# Substitutions in a nanobody directed at a Pseudomonas pyridoxamine 5'-phosphate oxidase family protein

The target is a pyridoxamine 5'-phosphate oxidase family protein from Pseudomonas. The site comprises a helix bearing both acidic and hydrophobic side chains, together with neighbouring strands and loops. The binder is a nanobody (VHH). All structures and changes in binding described here are computed, not measured.

Target sequence: MIEITADMEVIIKQAILSSVVTFNENGTPNVSLKASLTVVSGGLYFIDIASPQTILNLRLNPAVEINVIDITQRRGYRFKGRALILLSNEDEFLVIANWVRAANGPEHPVHHVIKIEATSITPLLSPARVYGQSSSKSK

Starting nanobody: EVQLVESGGGLVQAGGSLRLFCAASGFTLKNSVIAWLRQAPGKRREWVALITPEDNTNYADSVKDRFTISRDNAKNTVSLQMNSLKPEDTAIYFCARLTKTMTLLWGQGTQVTVSS

Predicted starting complex, target first:
């Protein structure tokens, strides 16, 4: 069972950017930076503005890794899991996309809404603290 | 128990006005994203308007400048003021709350019929 902790939410907010890693069809990695990663009740979401390679990759292989680093605290988290791309004709997509535009301006592009179901979460840049802070594997 | 109930639908002549209400029970609306969607006969449901907890609003192009969404936190309601109504506005209007799990909690809907 994987749980998003309060510390993880703080780190996501303070990191500002997240790295979203997907598999290209030929097996090489693809990395895209997202400012829109957010946590809602144990789930991760991001808004895709213009990352056609990321979307193509996720349609072929939903495996995804997301890294967030708080540079000030020199620590972060790695989230591994699976992506679900919401269909553009779903009522949830329409409401979420227009919520983003209400908050950020009517011209804010929203091409896809992606839900991430995390299957593994590990700390980054904190090997000396692993015994006190691990949320994905402890004792 | 968490519920949304729409009211205020009815029959109105083209060019007229109507005000819809969405009442919440079992939770408060002040911290919720609330949307109106509508479904005309034989068509897929479409988004109409929404309001955020910060009172930011957004409208579909087809209703912009004619419809106004607002929230009354004291009455725990959201309303949709619909002016300059057209026959193509005829639909069942649904209120929906965007939950923290990014799903929609739906009301039962209220019929709006605009005759020419």
């Amino acid at each position: 069972m994987i749980e998003i902790t309060a510390d993880m939410e703080v780190i996501i907010k303070q990191a500002i950017l997240s790295s979203v890693v997907t598999f290209n069809e030929n097996g090489t990695p693809n990395v895209s930076l997202k400012a829109s990663l957010t946590v809602v009740s144990g789930g991760l979401y991001f808004i895709d503005i213009a990352s056609p390679q990321t979307i193509l990759n996720l349609r072929l292989n939903p495996a995804v890794e997301i890294n967030v680093i708080d540079i000030t605290q020199r620590r972060g988290y790695r989230f591994k899991g699976r992506a679900l791309i919401l269909l553009s004709n779903e009522d949830e997509f329409l409401v979420i996309a227009n919520w983003v535009r209400a908050a950020n301006g009517p011209e804010h592009p929203v091409h896809h809404v992606i839900k991430i179901e995390a299957t593994s979460i590990t700390p980054l840049l904190s090997p000396a603290r692993v015994y006190g802070q691990s949320s994905s594997k402890s004792k | 128990e968490v519920q949304l109930v729409e009211s205020g639908g009815g029959l109105v002549q083209a060019g007229g006005s109507l005000r819809l209400f969405c009442a919440a029970s079992g939770f408060t609306l002040k911290n919720s994203v609330i949307a109106w969607l509508r479904q005309a006969p034989g068509k897929r449901r479409e988004w109409v308007a929404l309001i955020t907890p910060e009172d930011n609003t957004n409208y579909a192009d087809s209703v912009k400048d004619r419809f106004t969404i607002s929230r009354d936190n004291a009455k725990n309601t959201v309303s949709l003021q619909m002016n300059s109504l057209k026959p193509e506005d005829t639909a069942i209007y649904f209120c929906a709350r965007l939950t923290k799990t990014m799903t929609l909690l739906w009301g039962q809907g209220t019929q709006v019929t605009v005759s020419s």

Numbering is sequential along each chain and follows no antibody scheme. In the starting model, nanobody framework residue R45 forms a salt bridge with target D91, which also contacts nanobody L37 and W106. Further along the helix, CDR1, CDR2 and framework W47 together cover target V95, N98, W99 and A102. CDR3 lies against the helix and reaches target strand residues V40 and Y45.

## 1. L104K

The L104K design scores far below the starting nanobody, which remains the current lead. In CDR3, L104 rests against target D91, E92 and V95, whereas the lysine variant cannot be placed reliably. Although lysine might seem a natural partner for two acidic residues, the result suggests that nonpolar contact matters more here than complementary charge.

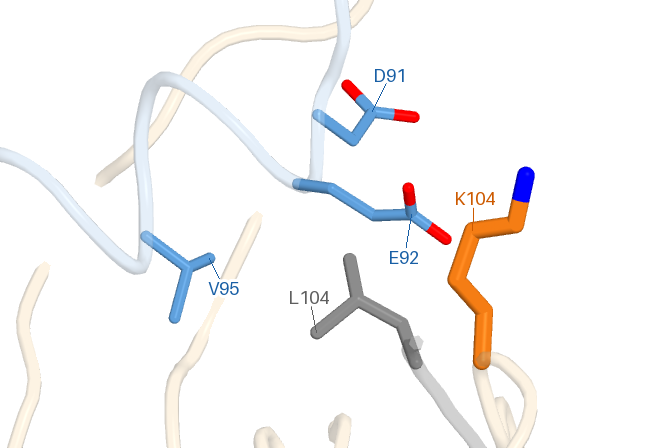
L104K overlaid on the earlier pose, with the old side chain in gray, the new one in orange and target D91, E92 and V95 in blue. Throughout, dashed lines are the polar contacts of just the one model drawn; some don't hold up in repeat predictions, and the text doesn't count them.

## 2. L50N

Predicted affinity decreases sharply with L50N, and the substitution is dropped. L50 of CDR2 lies against target N98 and W99; with asparagine, no dependable binding mode emerges. A polar amide is probably a poor replacement for leucine beside the tryptophan ring, despite its similar size.

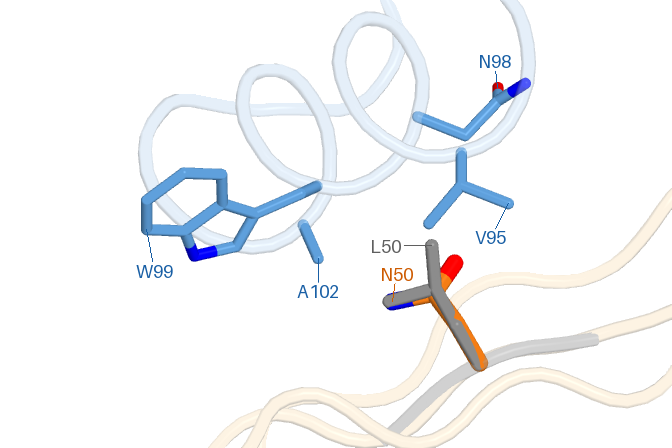
L50N overlaid on the earlier pose, near target V95, N98, W99 and A102.

## 3. N31D/I34V/K100R

N31D/I34V/K100R comes out about level with the current lead in the prediction and is not retained. CDR1 positions 31 and 34 make no consistent target contact before or after. In CDR3, K100 only grazes target V40 and S41, while R100 contacts target S41 and makes a backbone hydrogen bond to target Y45. These added contacts bring no evident net benefit.

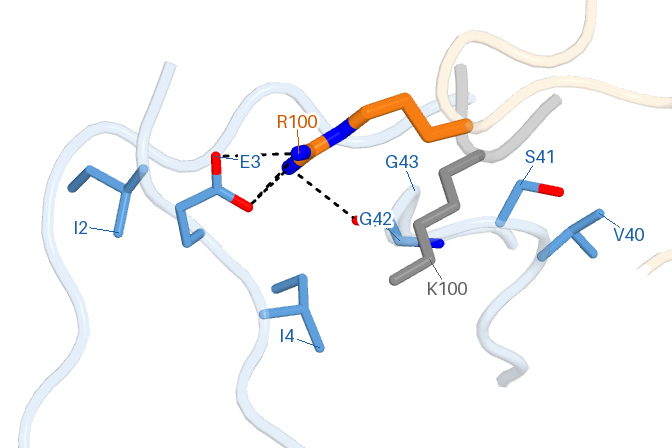
K100R in the new pose with the old binder overlaid, near target I2, E3 and V40 to G43.

## 4. V33A/T99M/K100E

V33A/T99M/K100E comes out ahead in the prediction and becomes the current lead. A33 in CDR1 keeps the contact that valine makes with target W99. The CDR3 substitutions stay peripheral: position 99 brushes target S41 instead of V40, and E100 skims target M1 and S41 to G43.

Elsewhere, nanobody L50 gains contact with target V95 and nanobody P53 with target W99. Nanobody L98 trades target V95 for S41, and nanobody M102 leaves target V40. The smaller alanine may let CDR2 settle against the helix, but no substitution can be credited alone.

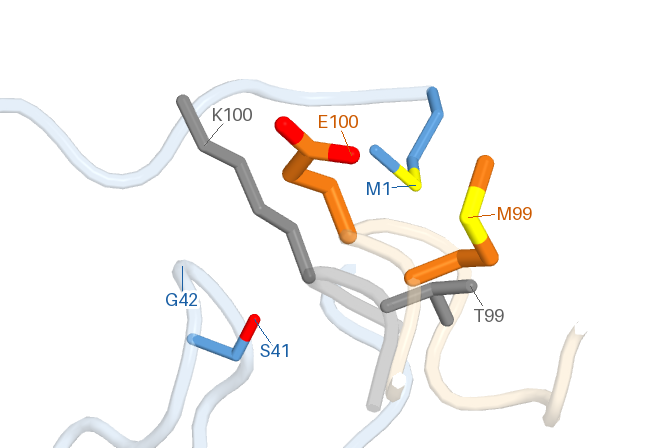
T99M/K100E in the new pose with the old binder overlaid, near target M1, S41 and G42.

## 5. A35V/T52I/L98R

A35V/T52I/L98R is predicted to destabilize the complex greatly and is discarded. In the current lead, A35 touches target V95 and T52 touches target W99, while L98 sits among target V40, S41, Y45 and I96. The variant has no well-defined pose. A charge in that largely hydrophobic patch is one plausible cause, and crowding of the helix by two larger side chains is another.

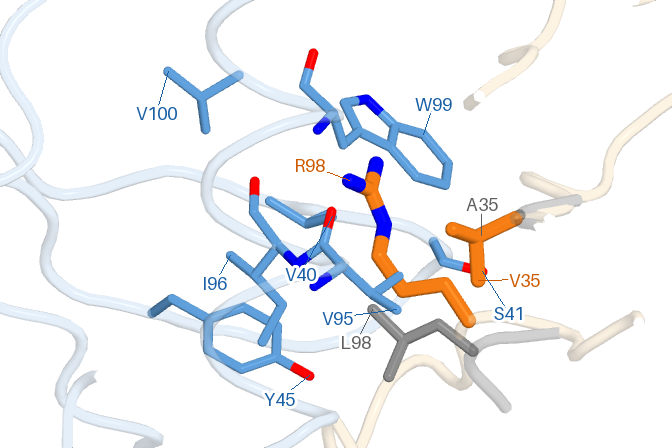
A35V/L98R overlaid on the earlier pose, near target V40, Y45, V95, I96 and W99.

## 6. N58G/L98F/E100W/L104F

By the score, N58G/L98F/E100W/L104F is far inferior, so the current lead stands. N58 in CDR2 hydrogen bonds to both the backbone and side chain of target N98 and contacts target A102. Glycine removes its amide, while the aromatic residues add considerable bulk to CDR3. Either change could explain why the variant cannot be positioned with confidence.

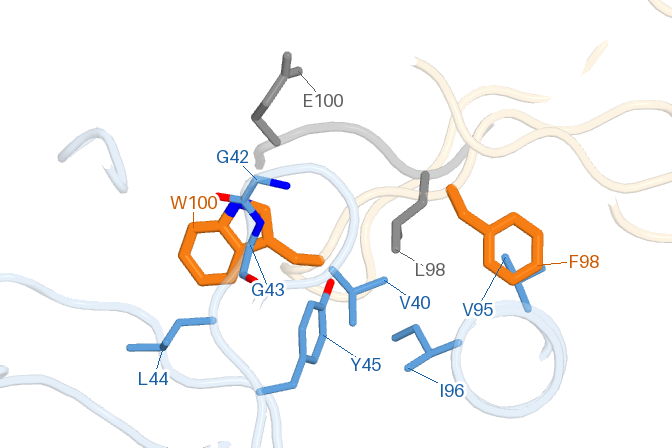
L98F/E100W overlaid on the earlier pose, near target V40, G42, Y45 and I96.

## 7. A33H/P53N/T57F/L104W

The A33H/P53N/T57F/L104W design falls far behind in the prediction and is set aside. Nanobody A33 and P53 both contact target W99 in the current lead, and nanobody T57 just reaches target A102. The variant's placement is uncertain. More polar residues beside target W99, or a bulky indole at nanobody position 104, may spoil the fit to the helix.

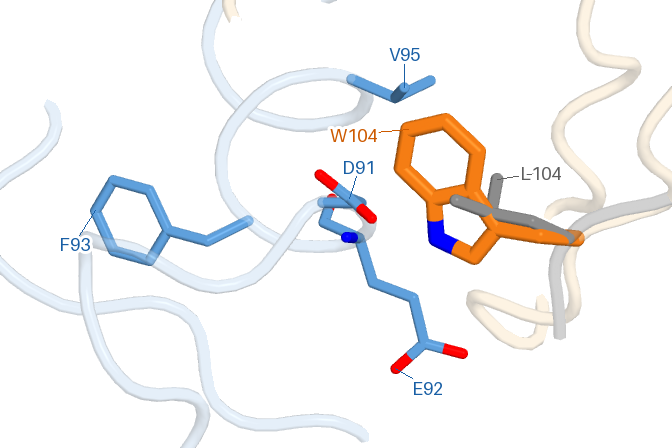
L104W overlaid on the earlier pose, near target D91, E92, F93 and V95.

## 8. L50R/N58P

With L50R/N58P, predicted affinity decreases steeply, and neither substitution is kept. Arginine introduces a charge where nanobody L50 covers target V95, N98 and W99. Proline removes the side chain that hydrogen bonds to target N98 and may distort the nanobody backbone. No reliable complex is obtained, and the two effects cannot be separated.

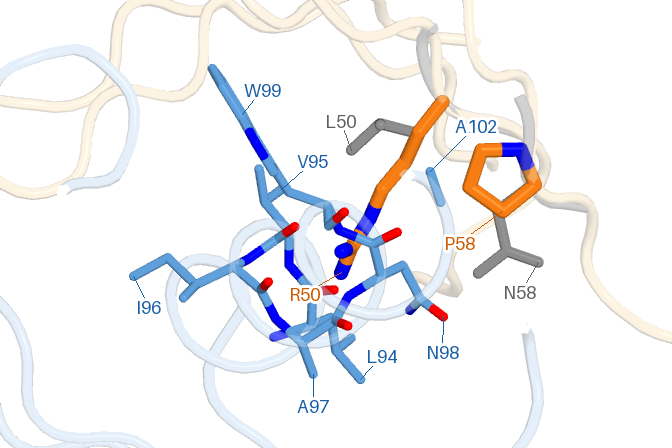
L50R/N58P overlaid on the earlier pose, near target V95, N98, W99 and A102.

## 9. T101S

T101S scores far below the current lead, which is unchanged. T101 in CDR3 makes only glancing contact with target M1, yet the serine variant lacks a convincing pose. The contacts do not explain so large an effect from losing a methyl group.

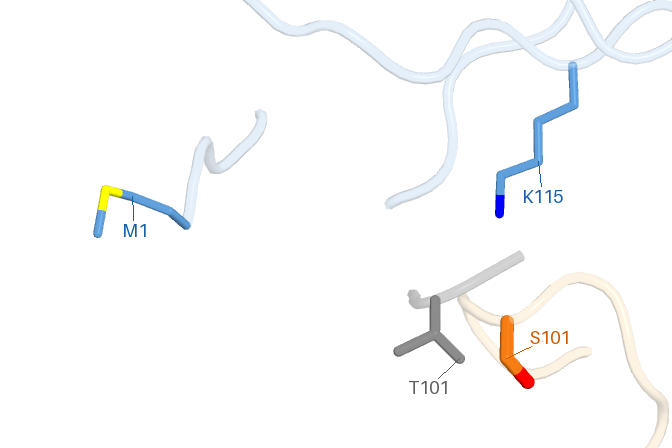
T101S with target M1 and K115.

## 10. E100S

Predicted affinity increases with E100S, and this design becomes the current lead. Where glutamate only skims the target, S100 forms a backbone-to-backbone hydrogen bond with target S41 and rests on target G42. Because this bond does not involve the serine hydroxyl, the likely advantage is that a small, uncharged side chain lets the main chains approach.

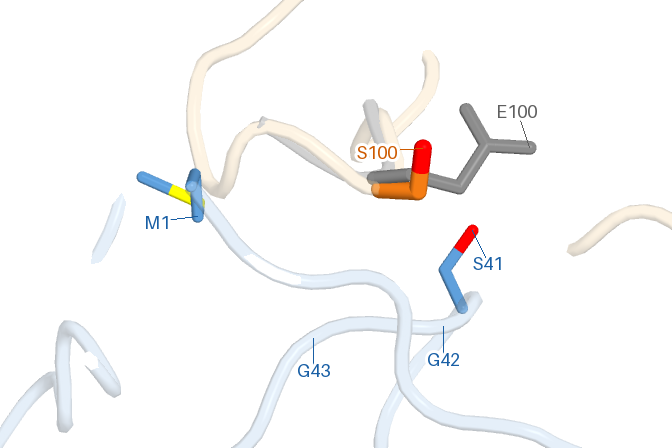
E100S with target M1, S41, G42 and G43.

## 11. L98P/T101S

L98P/T101S is predicted to stabilize the complex, and both substitutions are carried forward. Nanobody P98 keeps contact with target V40 and S41 and adds V95, but gives up target Y45 and I96 and the backbone hydrogen bond to S41. Nanobody S101 gains a backbone hydrogen bond to target K115.

Target S41 now hydrogen bonds to the backbone of nanobody A33 and, through its own backbone, to nanobody R97. Nanobody A33 and P53 leave target W99, and nanobody S100 leaves target G42. Proline may favor a different CDR3 conformation. Given design 9, the effect of T101S appears to depend on its neighbours at positions 98 and 100.

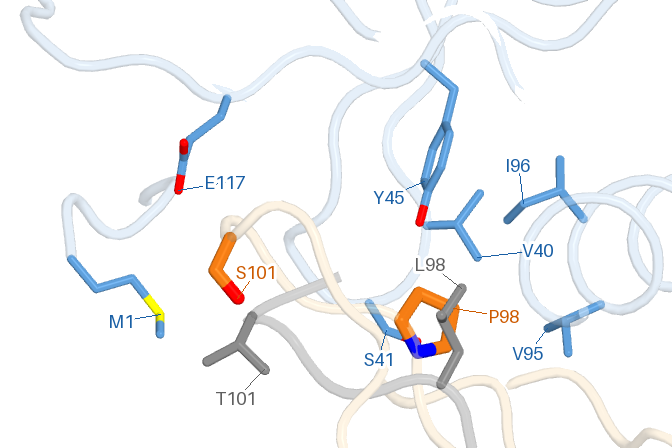
L98P/T101S with target M1, V40, S41, Y45, V95, I96 and E117.

## 12. N58D/R97K/S100L/L104Y

N58D/R97K/S100L/L104Y comes out far behind in the prediction and is not adopted. In the current lead, N58, R97 and S100 hydrogen bond to the backbones of target N98, S41 and I2, respectively, and L104 contacts target D91 and E92. The variant yields no trustworthy pose. Aspartate lacks the donor group of asparagine, lysine lacks the geometry of arginine, and the other substitutions add bulk, so any of them could contribute.

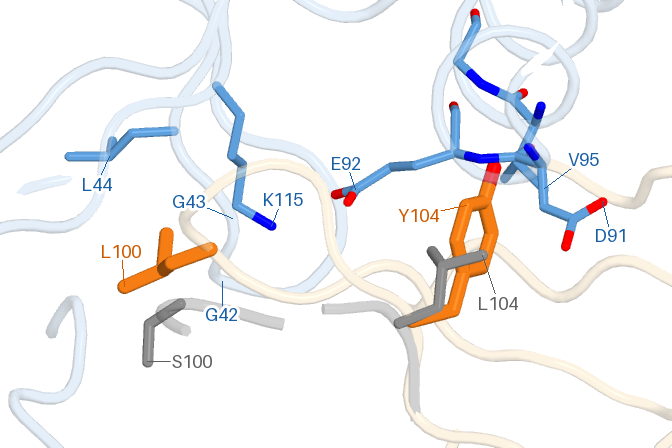
S100L/L104Y overlaid on the earlier pose, near target G42, D91, E92, V95 and K115.

## 13. L50Q/R97M

The L50Q/R97M design is much inferior by the score, and the current lead is retained. Nanobody Q50 keeps contact with target N98 but loses V95 and W99. Nanobody M97 still touches target S41 but no longer hydrogen bonds to it.

Other contacts shift: nanobody A33 and P53 return to target W99, nanobody N56 and S100 leave target A102 and M1, and nanobody M102 replaces S101 in bonding to target K115. The result agrees with design 2 in suggesting that position 50 needs a hydrophobic residue, although losing the arginine may also matter.

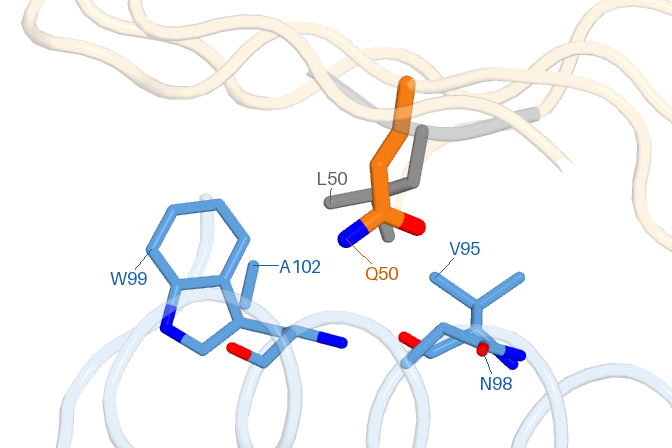
L50Q with target V95, N98, W99 and A102.

## 14. P98G

P98G is predicted to destabilize the complex severely and is rejected. Nanobody P98 contacts target V40, S41 and V95, whereas the glycine variant has no clear binding mode. Glycine removes both nonpolar surface and backbone restraint. Since leucine also supports a defined pose in earlier designs, the lost surface is probably part of the explanation.

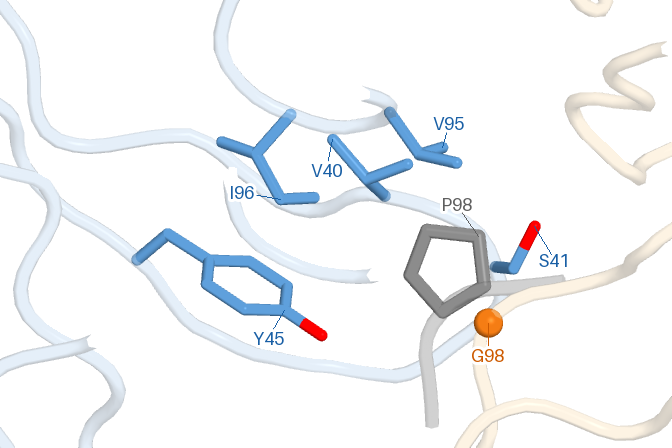
P98G with target V40, S41, Y45, V95 and I96.

## 15. K30R/S32I/N56F/M99T

K30R/S32I/N56F/M99T scores above the current lead and replaces it. In CDR1, position 30 still makes no lasting contact, while I32 rests on target S41, which serine only grazes. In CDR2, F56 extends the contact with target A102 to A103. T99 restores the starting residue and, like methionine, makes a backbone hydrogen bond to target K115, though it loses target M1.

Nanobody M102 gains a backbone hydrogen bond to target E117, while nanobody T52, R97 and P98 lose packing against target W99, S41 and V95, respectively. Added nonpolar contact at positions 32 and 56 may account for the gain, but neither is tested alone.

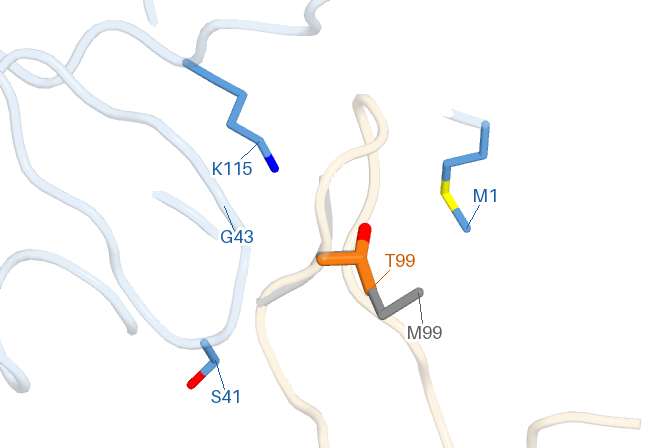
M99T with target M1, S41, G43 and K115.

## The final design and the preferences of the site

Design 15 is the best overall and scores far above the starting nanobody, from which it differs by K30R/S32I/V33A/N56F/L98P/K100S/T101S.

Final nanobody: EVQLVESGGGLVQAGGSLRLFCAASGFTLRNIAIAWLRQAPGKRREWVALITPEDFTNYADSVKDRFTISRDNAKNTVSLQMNSLKPEDTAIYFCARPTSSMTLLWGQGTQVTVSS

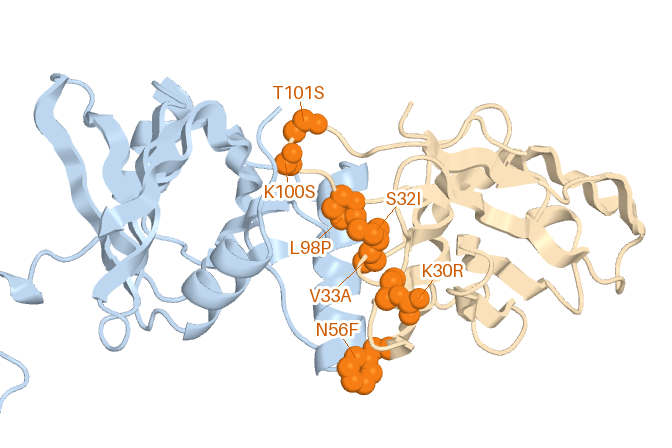
The final complex, with the target in pale blue, the nanobody in pale orange and side chains that differ from the start as orange spheres.

Along the target helix, the predictions favor a mostly nonpolar binder surface with a few polar anchors. Leucine suits nanobody position 50, against target V95, N98 and W99, and position 104, against target D91 and E92. Every lead retains the nanobody R45 salt bridge to target D91 and the nanobody N58 amide at target N98, and phenylalanine at position 56 fits over target A102 and A103.

At the adjoining strands and loops, the predictions favor a closely fitting CDR3, with nonpolar proline at 98, small serine at 100 and arginine at 97 bonding to the backbone of target S41. The CDR3 main chain supplies hydrogen bonds to target K115 and E117.

Single substitutions argue against a polar residue at nanobody position 50, lysine at 104 and glycine at 98, and they show that serine at 101 is not safe in every background. The predictions also disfavor replacing N58, placing arginine at 98 or putting aromatic side chains at 98, 100 or 104, although that evidence comes only from combined substitutions.